The target is a stress protein from Actinotalea.

Target sequence: MSAQIIHVVLVRWAATAAPDVVARFDAAARVVRETIPGVLEVAHGPSVSVENLEQGYDYALHVRFADAAARDAYLPHPSHVPLAELIVANAETFVVFDLAVGDAS

Starting minibinder sequence: SLTREERRRQLEQLLRDHHANRAQVQNMIEYVKRLRREAESRGDKEMYAEGIERYKGMRDVEDAKIRRVIELLRAL

The two are predicted to dock like this:
């Protein structure tokens, strides 16, 4: 049994980001959740941390995959492309971090 | 407000970020090209071809970001 993958993207929105970027992000994330096989969970939103340690990263995307193969298929998937486009067009910068987790949850 | 030196360091870091992002977009272009070659159906090949063109657009956006940062660095 392969480990599940959690894919984390932290985004720092550019000052020039479209005012509706979050609404468009939400719509694209729903399509990902509804259409891409092996996507188990999609969560996204602004930071609600009270520690003031975001270092300018003010938005996050979390995607949990059934296994590494599902994550690999997600990256080029046509339903994922609009989400990637929104980040590229509207972020000043972003970081990506993937971790493997057990299949219990 | 930032000093000129602080602003230079920020722009240099941003330039590194944009180059890394562009490289990853290029990696995705090459990966999707392979998926297109290996796809069995014409529908899948057309789907991947569209994806490739959209990734090339994202590469163009990263290229524009790089040019903008270089312009800002030259203006310091």
């Amino acid at each position: 049994m392969s480990a599940q993958i959690i894919h984390v993207v932290l985004v720092r929105w550019a000052a020039t980001a479209a005012p509706d970027v979050v609404a468009r992000f939400d719509a694209a994330a729903r399509v990902v959740r509804e259409t891409i096989p092996g996507v188990l969970e999609v969560a996204h939103g602004p930071s609600v941390s009270v520690e003031n340690l975001e270092q300018g990263y003010d938005y996050a995307l979390h995607v949990r995959f059934a296994d590494a193969a599902a994550r690999d298929a997600y990256l080029p998937h046509p339903s994922h492309v609009p989400l990637a486009e929104l980040i590229v067009a509207n972020a000043e910068t972003f970081v990506v971090f993937d971790l493997a987790v057990g299949d219990a949850s | 407000s930032l000093t000129r030196e602080e602003r230079r360091r920020q722009l240099e870091q941003l330039l590194r970020d944009h180059h890394a992002n562009r490289a990853q977009v290029q990696n995705m272009i090459e990966y999707v090209k392979r998926l297109r070659r290996e796809a069995e159906s014409r529908g899948d090949k057309e789907m991947y071809a569209e994806g490739i063109e959209r990734y090339k657009g994202m590469r163009d956006v990263e290229d524009a970001k790089i040019r903008r940062v270089i312009e800002l660095l030259r203006a310091l």

All structures and outcomes here are computed predictions, with no experiment to confirm them.

Problem. How does E62Y, in the binder's second helix, compare with the starting design?

Solution. The mutant ranks worse and is set aside. Glutamate rests against the target's V88, and tyrosine does the same without finding another partner. The contacts leave the drop unexplained, though a rigid ring may fit here less easily than a flexible chain.

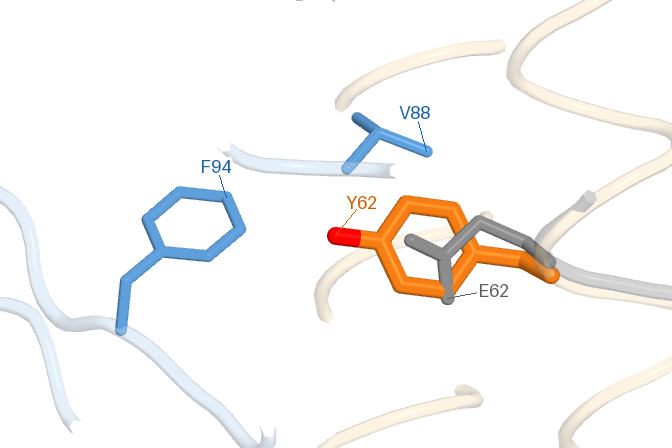
E62Y is shown with the old side chain in gray, the new one in orange, and target residues V88 and F94 in blue. The close-ups each come from a single predicted structure, whose polar contacts are dashed; some don't hold up in repeat predictions, and the text doesn't count them.

Problem. What does V61K, also in the second helix, do to the starting design?

Solution. It is expected to reduce affinity sharply, so valine stays. Lysine keeps valine's contact with target V88 and reaches A89 as well. Elsewhere, binder N21 and Y31 gain contacts, while binder E62 loses its own with V88. The likely cost is placing a charge against two nonpolar side chains, which extra contacts need not repay.

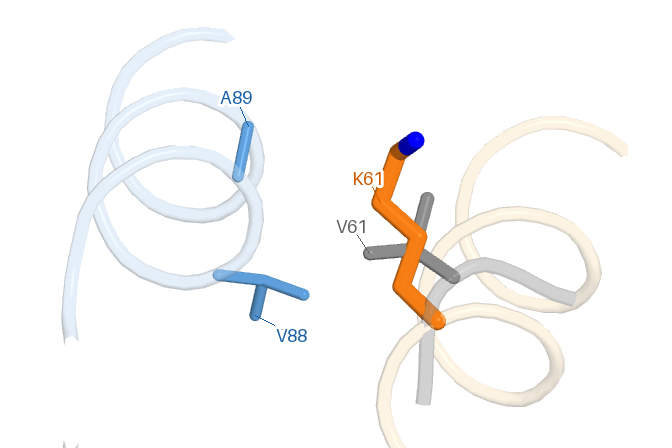
V61K is shown with target residues V88 and A89.

Problem. How does the binder fare with V32S/M47F/E62K, which alters both helices?

Solution. It ranks far worse than the start. Serine only grazes target P76, where valine sat snugly, and lysine gives up target V88 for glancing contact with E92 and F94. Phenylalanine retains methionine's contact with target P78 and adds H77. Poorer coverage of the nonpolar P76 and V88 may outweigh that gain, but the three effects cannot be separated.

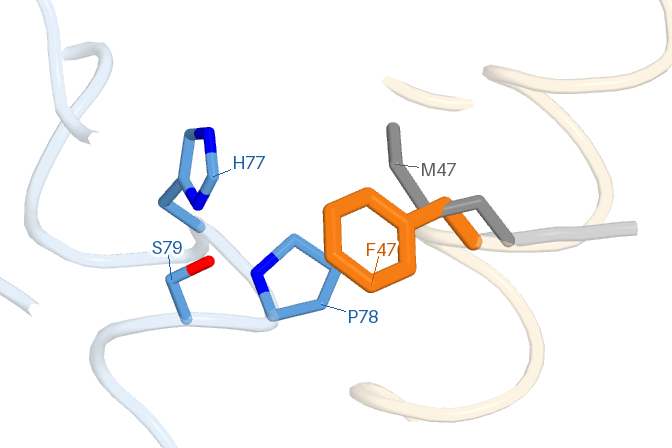
M47F appears beside target residues H77, P78 and S79.

Problem. What follows from making Y31F/E62M/L72K in the starting design?

Solution. This mutant ranks better and becomes the best design so far, with all three mutations carried forward. Without its hydroxyl, the first-helix ring at 31 shifts from target P76 to D72 and L75. Methionine at 62 still meets target V88, plausibly suiting it better than a charged glutamate does. Binder position 72, in the second helix, has no lasting contact before or after. Binder N21 also gains a hydrogen bond to the backbone of target F94. No single mutation can take the credit.

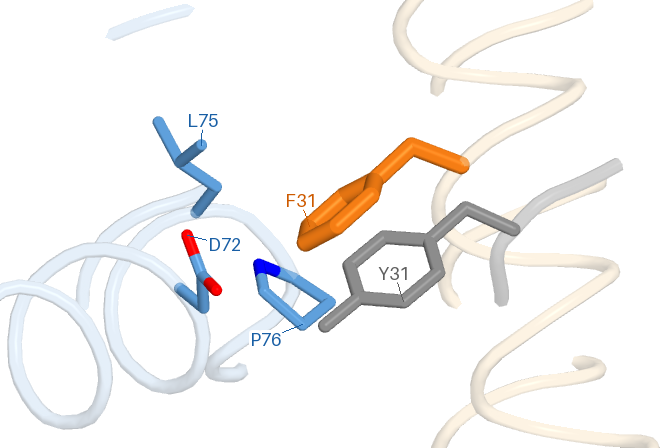
Y31F is drawn with target residues D72, L75 and P76.

Problem. How does L35A/V61A/K65E compare with the best design so far?

Solution. Predicted affinity falls, and the mutant is dropped. In the first helix, alanine at 35 still reaches target P76. In the second, alanine at 61 loses hold of target V88, and glutamate at 65 forfeits lysine's hydrogen bonds to the backbone of target V88 and A91. Either loss could matter, and new contacts from binder R54 and Y55 apparently fail to compensate.

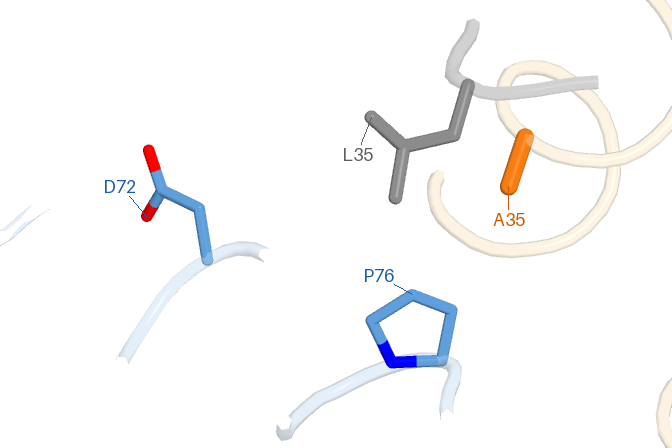
L35A is shown with target residues D72 and P76.

Problem. What is the effect of M62F in the binder's second helix?

Solution. The design ranks far worse, so methionine remains. Phenylalanine keeps target V88 and adds F94, but other contacts disappear: binder D17 no longer nestles against target T93, binder F31 leaves target L75, and binder K65 loses its hydrogen bond to V88. Together with E62Y, this suggests that an aromatic ring is an awkward fit at 62.

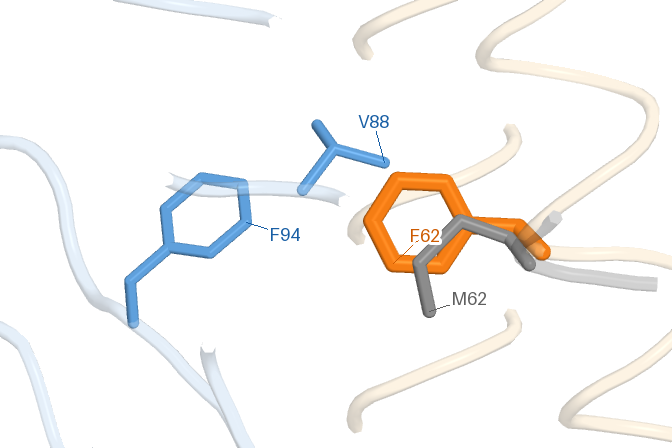
M62F appears with target residues V88 and F94.

Problem. What happens when the binder receives K65E alone?

Solution. It ranks worse and is not kept. Lysine's amino group can donate hydrogen bonds to the backbone carbonyls of target V88 and A91. A charged glutamate cannot, and it finds no stable contact instead. This mutation may therefore account for some of the decline with L35A/V61A/K65E.

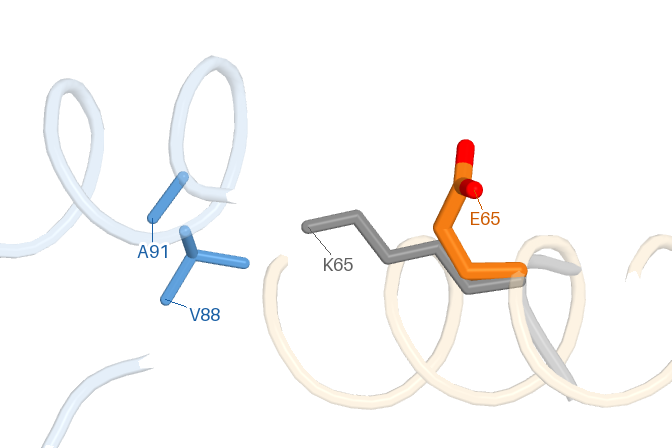
K65E is drawn with target residues V88 and A91.

Problem. Where does L14N/N21L/V61I, spanning both binder helices, rank?

Solution. It lands far below the best design so far. Asparagine at 14 merely brushes target E92, against which leucine lay. Leucine at 21 stays on target F94, but its side chain cannot make the hydrogen bond to that residue's backbone. Isoleucine at 61 covers target V88 and adds A89. A loosened first helix is a plausible cause, since binder D17 and F31 also lose contacts, though no mutation is isolated.

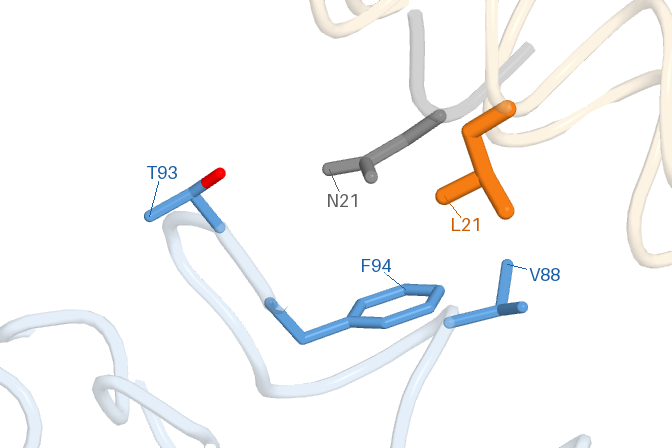
N21L is shown with target residues V88, T93 and F94.

Problem. How does R54L, in the binder's second helix, affect the design?

Solution. A large loss of affinity is predicted, and arginine stays. Arginine does two jobs, laying its carbon chain against target V81 and forming a salt bridge with target E85. Leucine preserves only the V81 contact, which points to the charge pair as the valuable part.

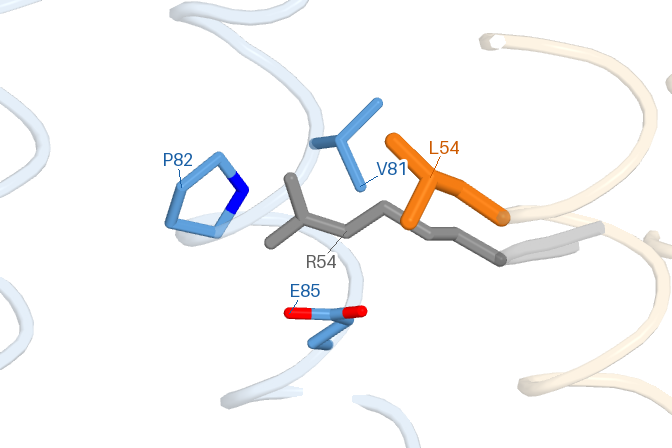
R54L appears beside target residues V81, P82 and E85.

Problem. What does R54I do at the same binder position?

Solution. This mutant also ranks far worse and is discarded. Isoleucine touches both V81 and E85 on the target, yet offers the carboxylate neither a positive charge nor a hydrogen bond. Merely reaching E85 seems a poor substitute for pairing with it.

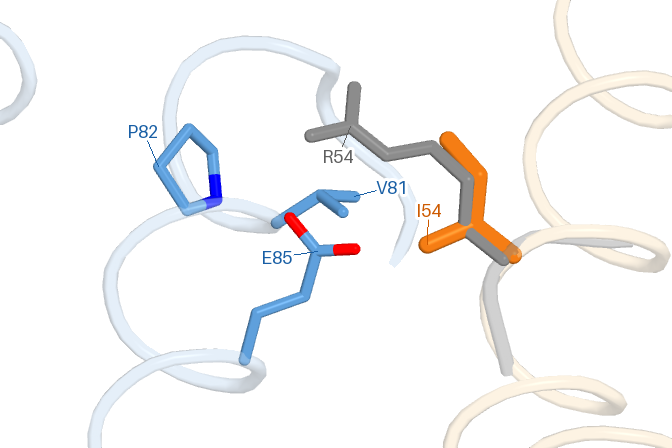
R54I is drawn with target residues V81, P82 and E85.

Problem. How does the binder respond to Y55Q in its second helix?

Solution. The mutation is expected to reduce affinity greatly, so tyrosine is retained. Tyrosine hydrogen-bonds to the backbone of target L75, whereas glutamine hardly reaches that residue. Glutamine can donate hydrogen bonds too, but it is shorter and more flexible, so the ring probably serves to hold a donor at the required distance.

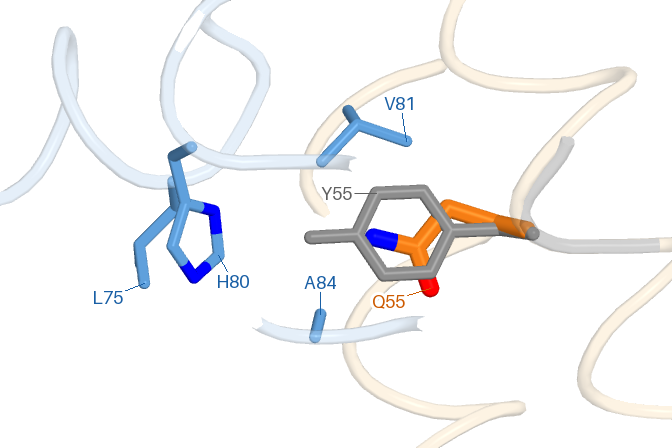
Y55Q is shown with target residues L75, H80, V81 and A84.

Problem. What comes of K65L in the binder's second helix?

Solution. The result ranks far worse, and lysine stays. Leucine has no side-chain donor for the backbone of target V88 and A91, and it settles into no other contact. Both replacements at 65 thus point to the value of those hydrogen bonds, although the contacts do not explain why leucine costs more than glutamate.

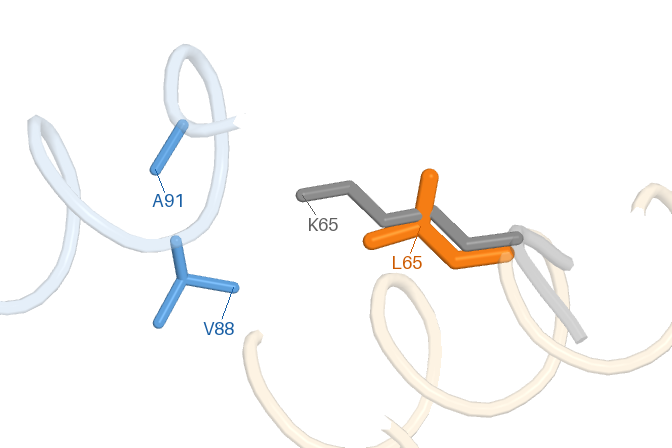
K65L appears with target residues V88 and A91.

Problem. How does N21F/Y48R/R54I, which changes both binder helices, fare?

Solution. It ranks far worse and is dropped. Beforehand, binder N21 bonds to the backbone of target F94, binder Y48 leans on target P76, and binder R54 pairs with target E85. The mutant cannot be placed reliably on the target, so its contacts are unknown. R54I is already costly alone, and the share of the other two mutations is unclear.

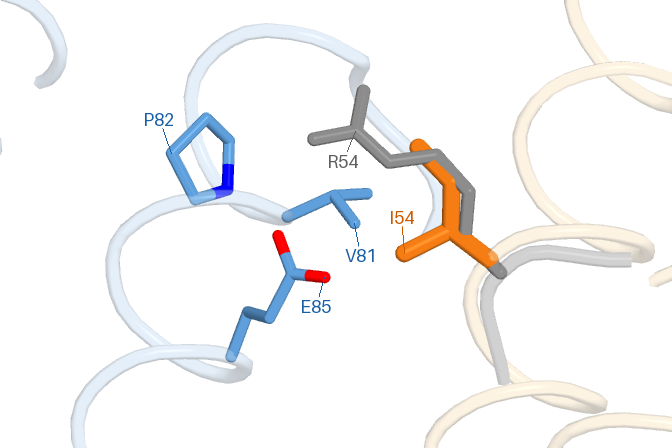
R54I is shown with target residues V81, P82 and E85.

Problem. What is the effect of G51V in the binder's second helix?

Solution. It is expected to enhance affinity and joins the best design so far. Glycine makes no lasting contact, while valine lies against target P78 and V81, probably filling a vacant nonpolar space. The surroundings adjust too: binder F31 moves from target D72 and L75 back to P76, binder Y48 leaves P76, and binder Y55 gains a hydrogen bond to target H80.

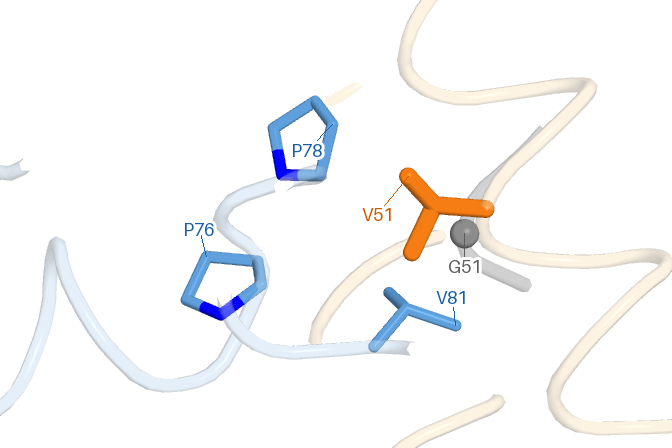
G51V is drawn with target residues P76, P78 and V81.

Problem. How does M28K/F31N/R54H compare with the design that now carries V51?

Solution. It ranks worse and is not adopted. In the first helix, lysine at 28 trades methionine's contact with target L75 for a faint touch on H80, and asparagine at 31 loses target P76. Histidine at 54 meets target V81 and E85, with a hydrogen bond to E85 replacing the salt bridge. Both the lost nonpolar contacts and the lost charge pair may contribute.

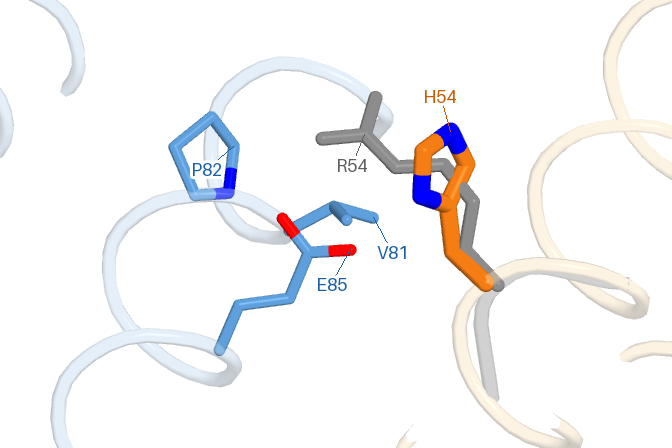
R54H appears beside target residues V81, P82 and E85.

Problem. What happens to the binder with F31R/M47F/R54Y?

Solution. Predicted affinity drops steeply, leaving the best design so far unchanged. Arginine at 31 leaves target P76 and forms a salt bridge with D72. Phenylalanine at 47 sits on target P78 as methionine did. Tyrosine at 54 touches target V81 and E85 without a salt bridge. The outcome fits the other replacements of R54, though the accompanying mutations may add costs of their own.

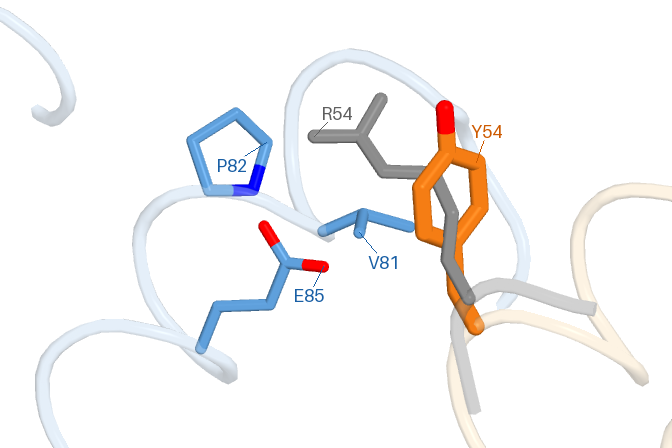
R54Y is shown with target residues V81, P82 and E85.

Problem. How does N21H, in the binder's first helix, affect the design?

Solution. The mutant ranks better, and the mutation is kept. Like asparagine, histidine lies against target F94 and hydrogen-bonds to its backbone. Binder D17 gains a hydrogen bond to target T93 and binder M28 reaches target P76, while binder Y55 loses its bond to target H80. A polar ring may offer F94 a broader surface while preserving the hydrogen bond, but the contacts alone do not settle the cause.

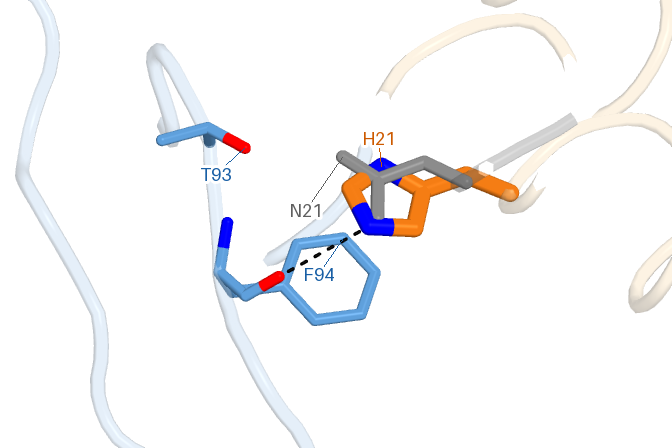
N21H is drawn with target residues T93 and F94.

The best design overall carries N21H/Y31F/G51V/E62M/L72K. It ranks far better than the start, and its interface is predicted with confidence.

Final sequence: SLTREERRRQLEQLLRDHHAHRAQVQNMIEFVKRLRREAESRGDKEMYAEVIERYKGMRDVMDAKIRRVIEKLRAL

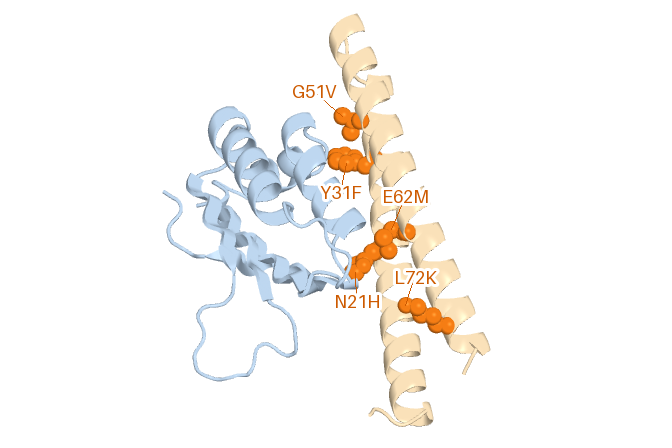
The final complex shows the target in pale blue and the binder in pale orange, with side chains that differ from the start as orange spheres.

Against this target, the predictions favor nonpolar side chains over the stretch from L75 to V88. From the binder's first helix, M28, F31, V32 and L35 gather around target P76, with M28 also covering L75. From the second, M47 and V51 meet target P78, with V51 also on V81, while M58, V61 and M62 surround target V88. Single mutations support valine over glycine at 51, valine over lysine at 61, and methionine over phenylalanine at 62. The other choices rest on combined mutations or modelled contacts alone.

The predictions also favor well-placed polar partners on the binder: arginine at 54 for target E85, tyrosine at 55 for the backbone of target L75, lysine at 65 for the backbone of target V88 and A91, and histidine at 21 for target F94. Next to that last contact, binder L14 and D17 meet target E92 and T93, respectively.

They disfavor aromatic rings at binder position 62, lysine at 61, and replacements that give up the salt bridge at 54 or the hydrogen bonds at 55 and 65. Touching more target residues is not enough, and the favored designs add matching surface while keeping those polar links intact.